Engineer: The target is Protein MIX23. What sort of site does the binder sit on?

Analyst: A mostly helical surface edged by loops, with charged side chains among hydrophobic patches. All structures and binding outcomes here are computed, not measured.

Engineer: The target sequence is: MDLTQRVECADFQLFQANLKVMRDIDDKIINTLNSKLPTNFSRNDVNPSTTCKELFTELSSTYAHREKVIKGCITLSANRIKLLAGEKDADPDNASILKDLRKEQTKLRMLQSELGVEEVVKERSLKVFQERCRAYYKP

The starting antibody Fv is: VH: QITLKESGPTLVKPTQTLTLTCTFSGFDFSGLRRAMSWIRQPPGKALEWLASILTDDTKYNNPSLKSRLTVTKDTSKNQVVLTMTNMDPVDTATYYCARGRILYLYRYFLDVWGQGTLVTVSS VL: DIQMTQSPSSLSTSVGDRVTITCRASQGISDYLAWYQQKPGKAPKLLIYAADLLESGVASRFSGSGSGTDFTFTISSLQPEDVATYFCQQGYGESLTFGQGTKLEIK

Folding the sequences together gives this model.
Amino acid sequence: MDLTQRVECADFQLFQANLKVMRDIDDKIINTLNSKLPTNFSRNDVNPSTTCKELFTELSSTYAHREKVIKGCITLSANRIKLLAGEKDADPDNASILKDLRKEQTKLRMLQSELGVEEVVKERSLKVFQERCRAYYKP
Amino acid sequence: QITLKESGPTLVKPTQTLTLTCTFSGFDFSGLRRAMSWIRQPPGKALEWLASILTDDTKYNNPSLKSRLTVTKDTSKNQVVLTMTNMDPVDTATYYCARGRILYLYRYFLDVWGQGTLVTVSS
Amino acid sequence: DIQMTQSPSSLSTSVGDRVTITCRASQGISDYLAWYQQKPGKAPKLLIYAADLLESGVASRFSGSGSGTDFTFTISSLQPEDVATYFCQQGYGESLTFGQGTKLEIK
Repeated sequence: MDLTQRVECADFQLFQANLKVMRDIDDKIINTLNSKLPTNFSRNDVNPSTTCKELFTELSSTYAHREKVIKGCITLSANRIKLLAGEKDADPDNASILKDLRKEQTKLRMLQSELGVEEVVKERSLKVFQERCRAYYKP
Repeated sequence: QITLKESGPTLVKPTQTLTLTCTFSGFDFSGLRRAMSWIRQPPGKALEWLASILTDDTKYNNPSLKSRLTVTKDTSKNQVVLTMTNMDPVDTATYYCARGRILYLYRYFLDVWGQGTLVTVSS
Repeated sequence: DIQMTQSPSSLSTSVGDRVTITCRASQGISDYLAWYQQKPGKAPKLLIYAADLLESGVASRFSGSGSGTDFTFTISSLQPEDVATYFCQQGYGESLTFGQGTKLEIK
């Protein structure tokens, strides 16, 4: 487990901000599907098959990477909860340990919720992709 | 069907300014967020990144060459232009333009490359 | 600048063999590491991005692993068309830096 990965996941507010930035690409892909493909149909000099393949590549690589990042942070949080639970057992009246444990448990629950959000975002974007691109590119 | 092509002089004299143009086709540089990068490779040696320009006109230059490099774009012509001043024989290399697919912020990988153009710097 | 140290510098092996190339970063770069193949006289081709994700259209015998500072590129069963130079590249910082390359040949 490298130090950089621990830093990226430790600050949950920063992690949520980073996810929001990463998810902006989905909105841009949907906008491109809606604006570029209708324009492409009306102009002979445009290749809709290449455009659709490019958009699918963007969707696929973005989802693969985001899912990996979220799952990595879940693993780090779960490991920290295990460590804190052991510290609680050794010092059960320590209010600082109890506070940190509850905070990390809340963080893990929110991270798991973010993975559920990913499934919804993926399904929405793939539906738009299929509706606009099924005549041109089938992955 | 996505193509990048480098054009410009193949021979320049020491102290001259090199101007290279990357002309691209098959994709839209104003839609999805992308990077266009210039990379060079001296014969038989490692790749060296020179400069990048992003869709929003953000620019990054190799700090060891920063004062010599200018990168600009003209999306109406599907072009990105590199200018490198004060050329020296050690700058002899194949120069590539390459497209970056952005994963997060300014972090990207070069998914499409031009064929490259050899630039020889010699008196 | 983040320095990328790649090893070995050259490798000669037989068709069907497993090939392993390593890349080490001078500081942590999370998973922002790519692997490229470059055949003689040609531009590099992206094989692996984000340390372990396979680029579309790339053969499944190619794989990557690692995070942080230590990264590995693997060809599970070497094919004749895999003769090339292989490079790692970090994309973590504002500057891109490349490994020096590994020249792969068949005995």

Numbering is sequential along each chain. H: and L: mark the binder's heavy and light chains, and target residues have no prefix.

H:Asp28, in CDR-H1, forms a salt bridge with Lys36. Is predicted binding enhanced by H:D28S?

Analyst: No, it is essentially unaltered, so the starting design stays. The serine holds no lasting contact, while H:Gln1 gains a backbone hydrogen bond to Thr50 and L:Ser30 meets Thr4. The salt bridge seems dispensable, as solvent-exposed ones often are.

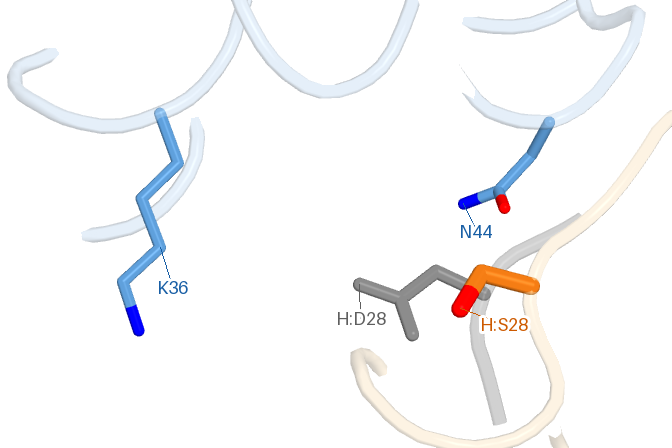
H:D28S beside Lys36 and Asn44, with the old side chain gray, the new one orange and target residues blue. Each close-up shows one of several predicted models, with close polar atoms joined by dashes; only those that persist from model to model count as bonds in the text.

Engineer: In CDR-H3, H:Arg101 lies against Thr57 and Glu58, while H:Tyr104 hydrogen-bonds to Asn18 and touches Val21 and Met22. Would the H:R101A, H:Y104F mutant bind less well than the start?

Analyst: Yes, far less well in the prediction, and it is dropped. No reliable pose emerges. Losing either the arginine side chain or the tyrosine hydroxyl could be responsible.

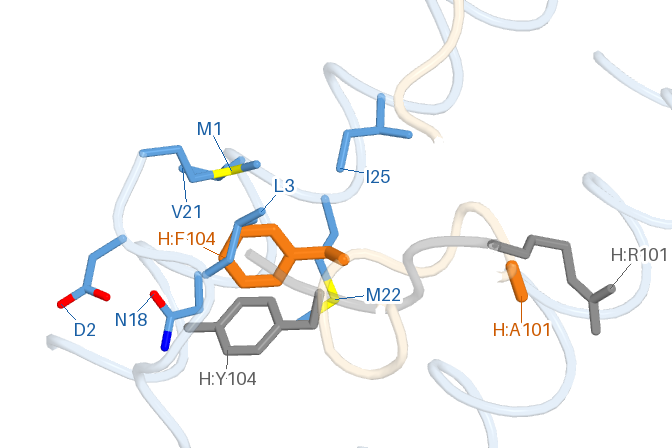
H:Y104F and H:R101A, with target residues including Asn18, Val21 and Met22.

Engineer: H:Gly26, in CDR-H1, only grazes Thr50. Does the H:G26Y mutant bind more tightly or more loosely?

Analyst: It is predicted to bind more tightly, and becomes the best design so far. The tyrosine rests against Asp45 and makes a backbone hydrogen bond to it, while H:Phe24 and H:Asn78 pick up Arg43. The larger residue probably helps the binder reach this target loop.

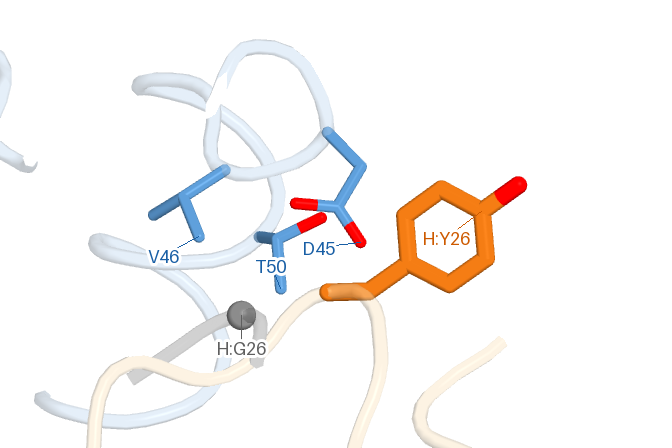
H:G26Y with Asp45, Val46 and Thr50.

Engineer: H:Arg34, in CDR-H1, forms salt bridges with Glu54 and Glu58, and L:Asp52, in CDR-L2, forms one with Lys68. Which way does affinity move on adding H:R34S and L:D52Q?

Analyst: Predicted affinity moves sharply downward, so neither is kept. Both mutations remove a charge, but with no trustworthy pose and two changes at once, the cause is unresolved.

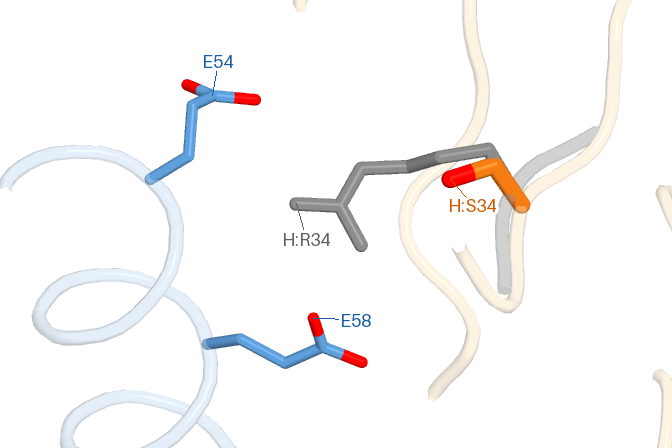
H:R34S laid onto the earlier design's pose, with Glu54 and Glu58.

Engineer: In the best design so far, H:Arg101 touches Thr57 and hydrogen-bonds to Ser61. Does H:R101Q weaken the interaction?

Analyst: Yes, it greatly weakens the modelled interaction, leaving no dependable pose, so the arginine stays. Glutamine can hydrogen-bond but is shorter and neutral, which suggests that reach or positive charge matters near the acidic Glu58.

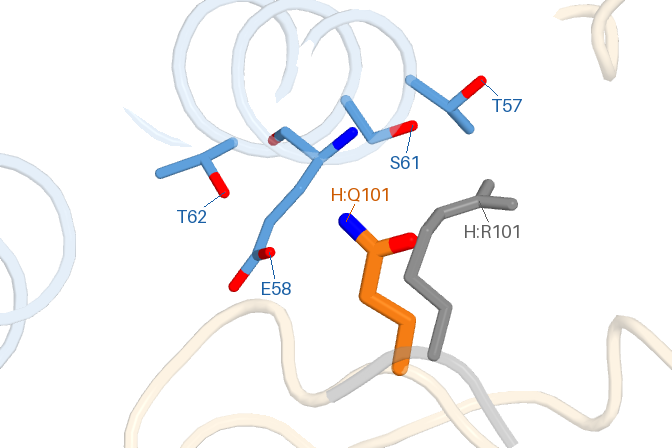
H:R101Q with Thr57, Glu58, Ser61 and Thr62.

Engineer: H:Asp28 now just brushes Ser42 and Val46, and L:Leu53, in CDR-L2, lies on Ala64 and His65. What does H:D28S with L:L53I do to the strength of the complex?

Analyst: The pair is predicted to weaken it and is set aside. Isoleucine keeps the leucine's partners and serine has no steady one, but the Arg43 contacts and the hydrogen bond to Asp45 disappear. H:D28S was neutral earlier, which points toward L:L53I, though that was before H:Tyr26 was present.

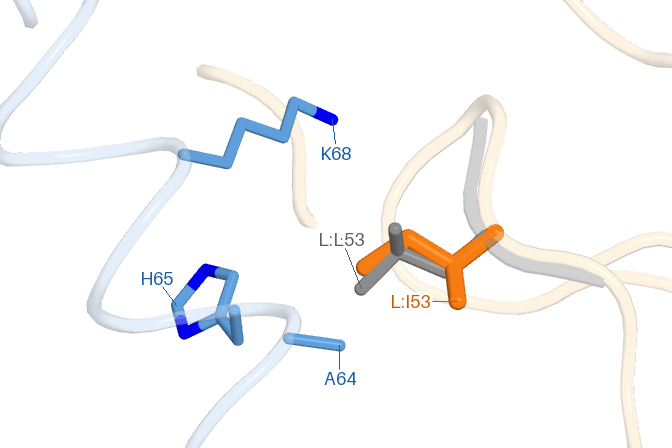
L:L53I with Ala64, His65 and Lys68.

Engineer: H:Arg33, in CDR-H1, skims Ile25, Lys28 and Glu58. Is binding enhanced by H:R33M paired with the same L:L53I at Ala64 and His65?

Analyst: No, computed binding is diminished, and neither is kept. Methionine finds no stable partner, while isoleucine adds Lys68 to its contacts. Both mutants carrying it fare worse, so branching near the backbone may fit poorly, but the lost arginine could also contribute.

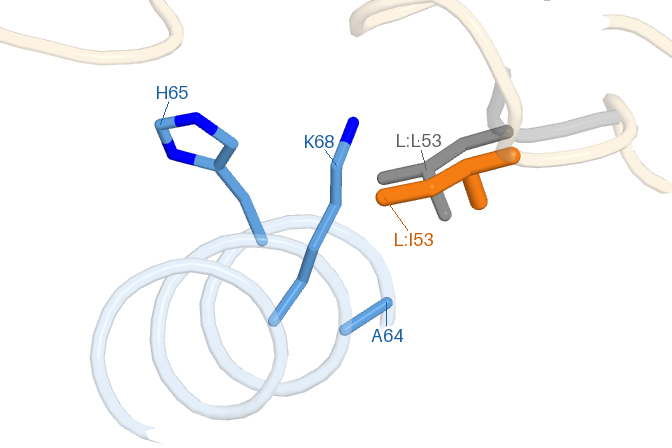
L:L53I in this mutant, beside Ala64, His65 and Lys68.

Engineer: In CDR-H3, H:Arg99 forms a salt bridge with Glu54, and H:Arg101 meets Thr57 and Ser61. Would the H:R99A, H:R101L mutant bind less well than the best design so far?

Analyst: Yes, it is expected to bind far less well, with no credible pose, and is discarded. Removing positive charges beside an acidic stretch of helix is a plausible cause, although the share due to H:R99A is unknown.

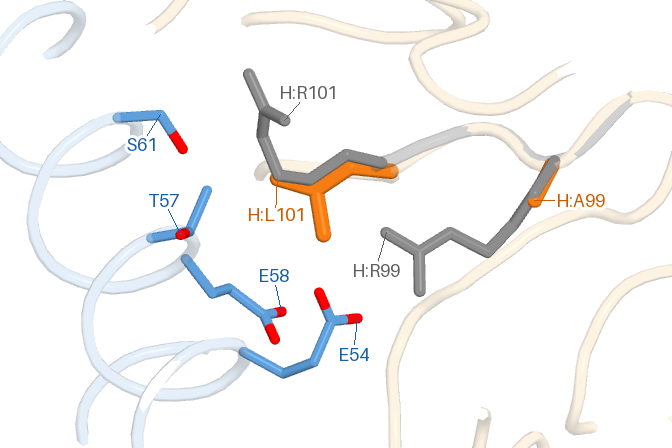
H:R101L and H:R99A laid onto the earlier design's pose, with Glu54, Thr57, Glu58 and Ser61.

Engineer: H:R101K changes that same arginine at Thr57 and Ser61. Does it weaken the interaction?

Analyst: Yes, the predicted interaction weakens, though less than with glutamine, and arginine is retained. Lysine hydrogen-bonds to Ser61, as L:Tyr49 now does, but loses Thr57. Charge apparently does part of the job, and arginine's broad, flat tip may supply the packing.

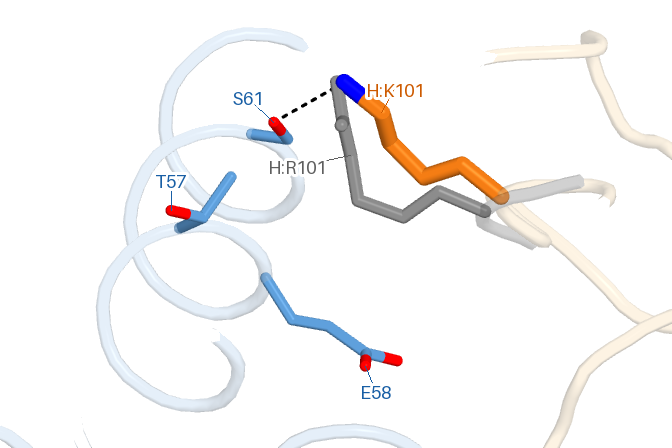
H:R101K with Thr57, Glu58 and Ser61.

Engineer: H:Gly31, in CDR-H1, has no consistent target contact. Which direction does affinity move with H:G31L?

Analyst: Upward in the prediction, making this the best design so far. Leucine nestles against Thr32, Lys36, Leu37, Asn40 and Thr51, probably burying surface that glycine leaves open. The pose shifts: H:Tyr26 trades Asp45 for Thr50, H:Ile2 also reaches Thr50, H:Arg34 hydrogen-bonds to the Glu54 backbone, and H:Phe24 releases Arg43.

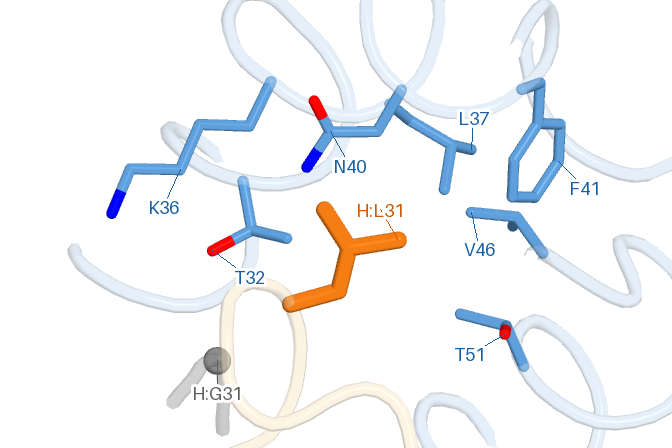
H:G31L with target residues including Thr32, Lys36, Leu37, Asn40 and Thr51.

Engineer: H:Ile102, in CDR-H3, makes only glancing contact with Ile25, Glu58 and Thr62. Does H:I102V weaken the interaction?

Analyst: Yes, the computed interaction is weaker, so isoleucine stays. Valine grazes only Glu58, while L:Asp31 gains packing with Lys68 and L:Ser67 a hydrogen bond to Gln5. These contacts explain little. The extra carbon may fill space or support the loop.

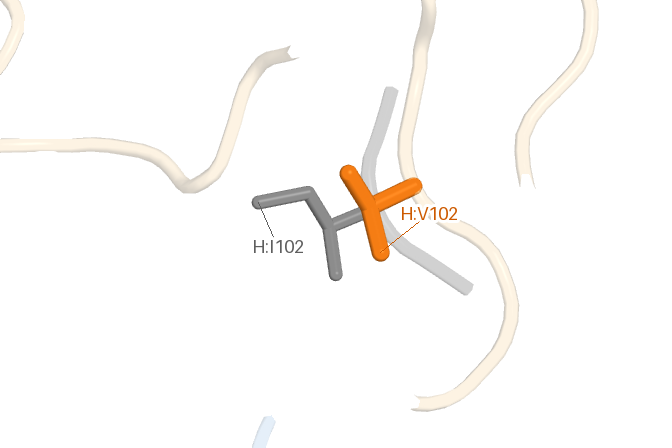
H:I102V, with no target residue close enough to be drawn.

Engineer: L:Ala50, in CDR-L2, makes a backbone hydrogen bond to Lys68, and H:Arg101 still meets Thr57 and Ser61. What does H:R101T with L:A50W do to the strength of the complex?

Analyst: It weakens the modelled complex severely, with no convincing pose, and is dropped. That matches the other replacements of H:Arg101, although the bulky tryptophan might also crowd the target helix.

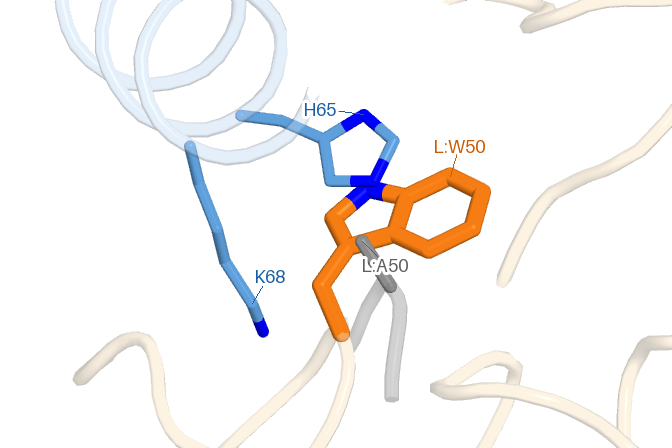
L:A50W with His65 and Lys68.

Engineer: H:Leu32, in CDR-H1, sits against Glu54 and Leu55. Is binding enhanced by H:L32F?

Analyst: No, predicted binding is essentially unaltered, and leucine remains. Phenylalanine keeps both partners and adds Thr51, but the pose moves. H:Tyr26 returns from Thr50 to Asp45 and H:Asp28 meets Arg43, while H:Leu31 loses Thr32 and Asn40. The gains and losses seem to cancel.

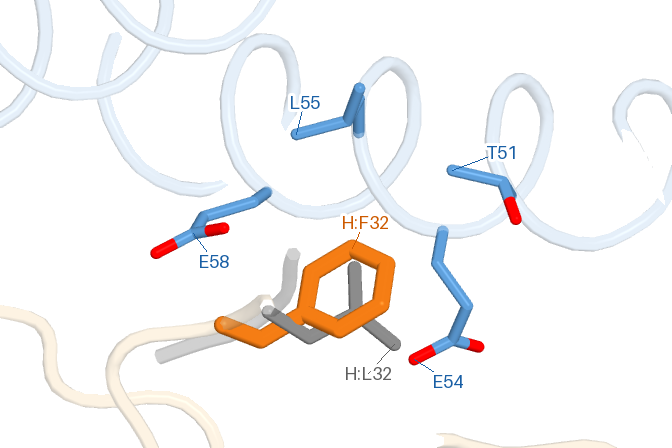
H:L32F with Thr51, Glu54, Leu55 and Glu58.

Engineer: H:Arg34 pairs with Glu54 and Glu58 and hydrogen-bonds to the Glu54 backbone, while L:Asp52 pairs with Lys68. Would the H:R34L, L:D52E mutant bind less well than the best design so far?

Analyst: No, it is predicted to bind better, and both mutations are kept. Leucine has no lasting target contact, and glutamate touches Lys68 without the salt bridge. However, H:Arg33 now reaches Ile29 and hydrogen-bonds to Thr32, and H:Leu32 gains Glu58, while H:Tyr26 loses Thr50 and H:Leu31 loses Leu37.

CDR-H1 may be settling into a better fit. Unlike the serine and glutamine pair, this one places a hydrophobic residue in that loop and keeps the light chain's negative charge. Either could matter.

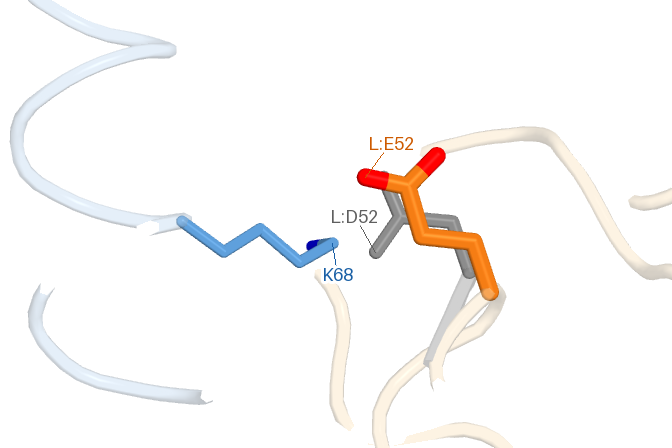
L:D52E with Lys68.

Engineer: Which design is best overall?

Analyst: The one carrying H:G26Y, H:G31L, H:R34L and L:D52E, which is predicted to bind far better than the start, with a confidently modelled interface. Its sequence is: VH: QITLKESGPTLVKPTQTLTLTCTFSYFDFSLLRLAMSWIRQPPGKALEWLASILTDDTKYNNPSLKSRLTVTKDTSKNQVVLTMTNMDPVDTATYYCARGRILYLYRYFLDVWGQGTLVTVSS VL: DIQMTQSPSSLSTSVGDRVTITCRASQGISDYLAWYQQKPGKAPKLLIYAAELLESGVASRFSGSGSGTDFTFTISSLQPEDVATYFCQQGYGESLTFGQGTKLEIK

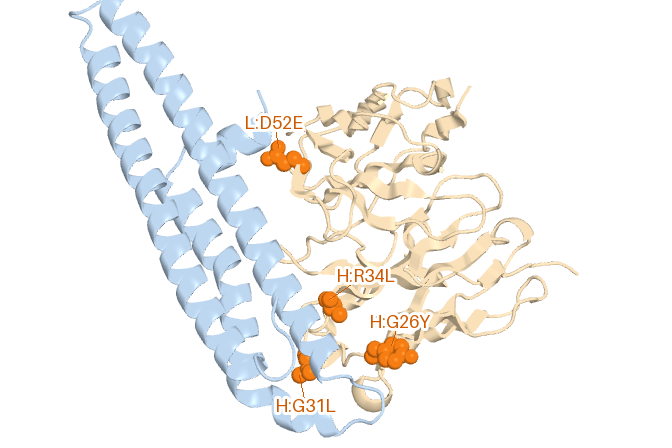
The whole final complex, with the target pale blue, the binder pale orange and the side chains that differ from the start as orange spheres.

Engineer: What does this target want from a binder?

Analyst: The predictions favor positive charge in CDR-H3 facing the helix from Glu54 to Ser61. The clearest case is H:Arg101, where even lysine falls short. H:Arg99 pairs with Glu54, and H:Tyr104 covers Asn18, Val21 and Met22, though neither is varied alone.

In CDR-H1, they favor H:Tyr26 and H:Leu31 over glycine, reaching the Asp45 loop and the surface around Thr32 and Lys36. H:Leu32 can also be phenylalanine. Salt bridges are not all needed, since H:Leu34 together with L:Glu52 is preferred despite giving some up. Around His65 and Lys68, the favored light chain offers acidic L:Asp31 and L:Glu52, with packing from L:Tyr32 and L:Leu53.

The predictions argue against replacing H:Arg101, shortening H:Ile102 to valine, or combining H:R34S with L:D52Q. L:L53I, H:R33M and L:A50W also warrant caution, though each appears only alongside another mutation.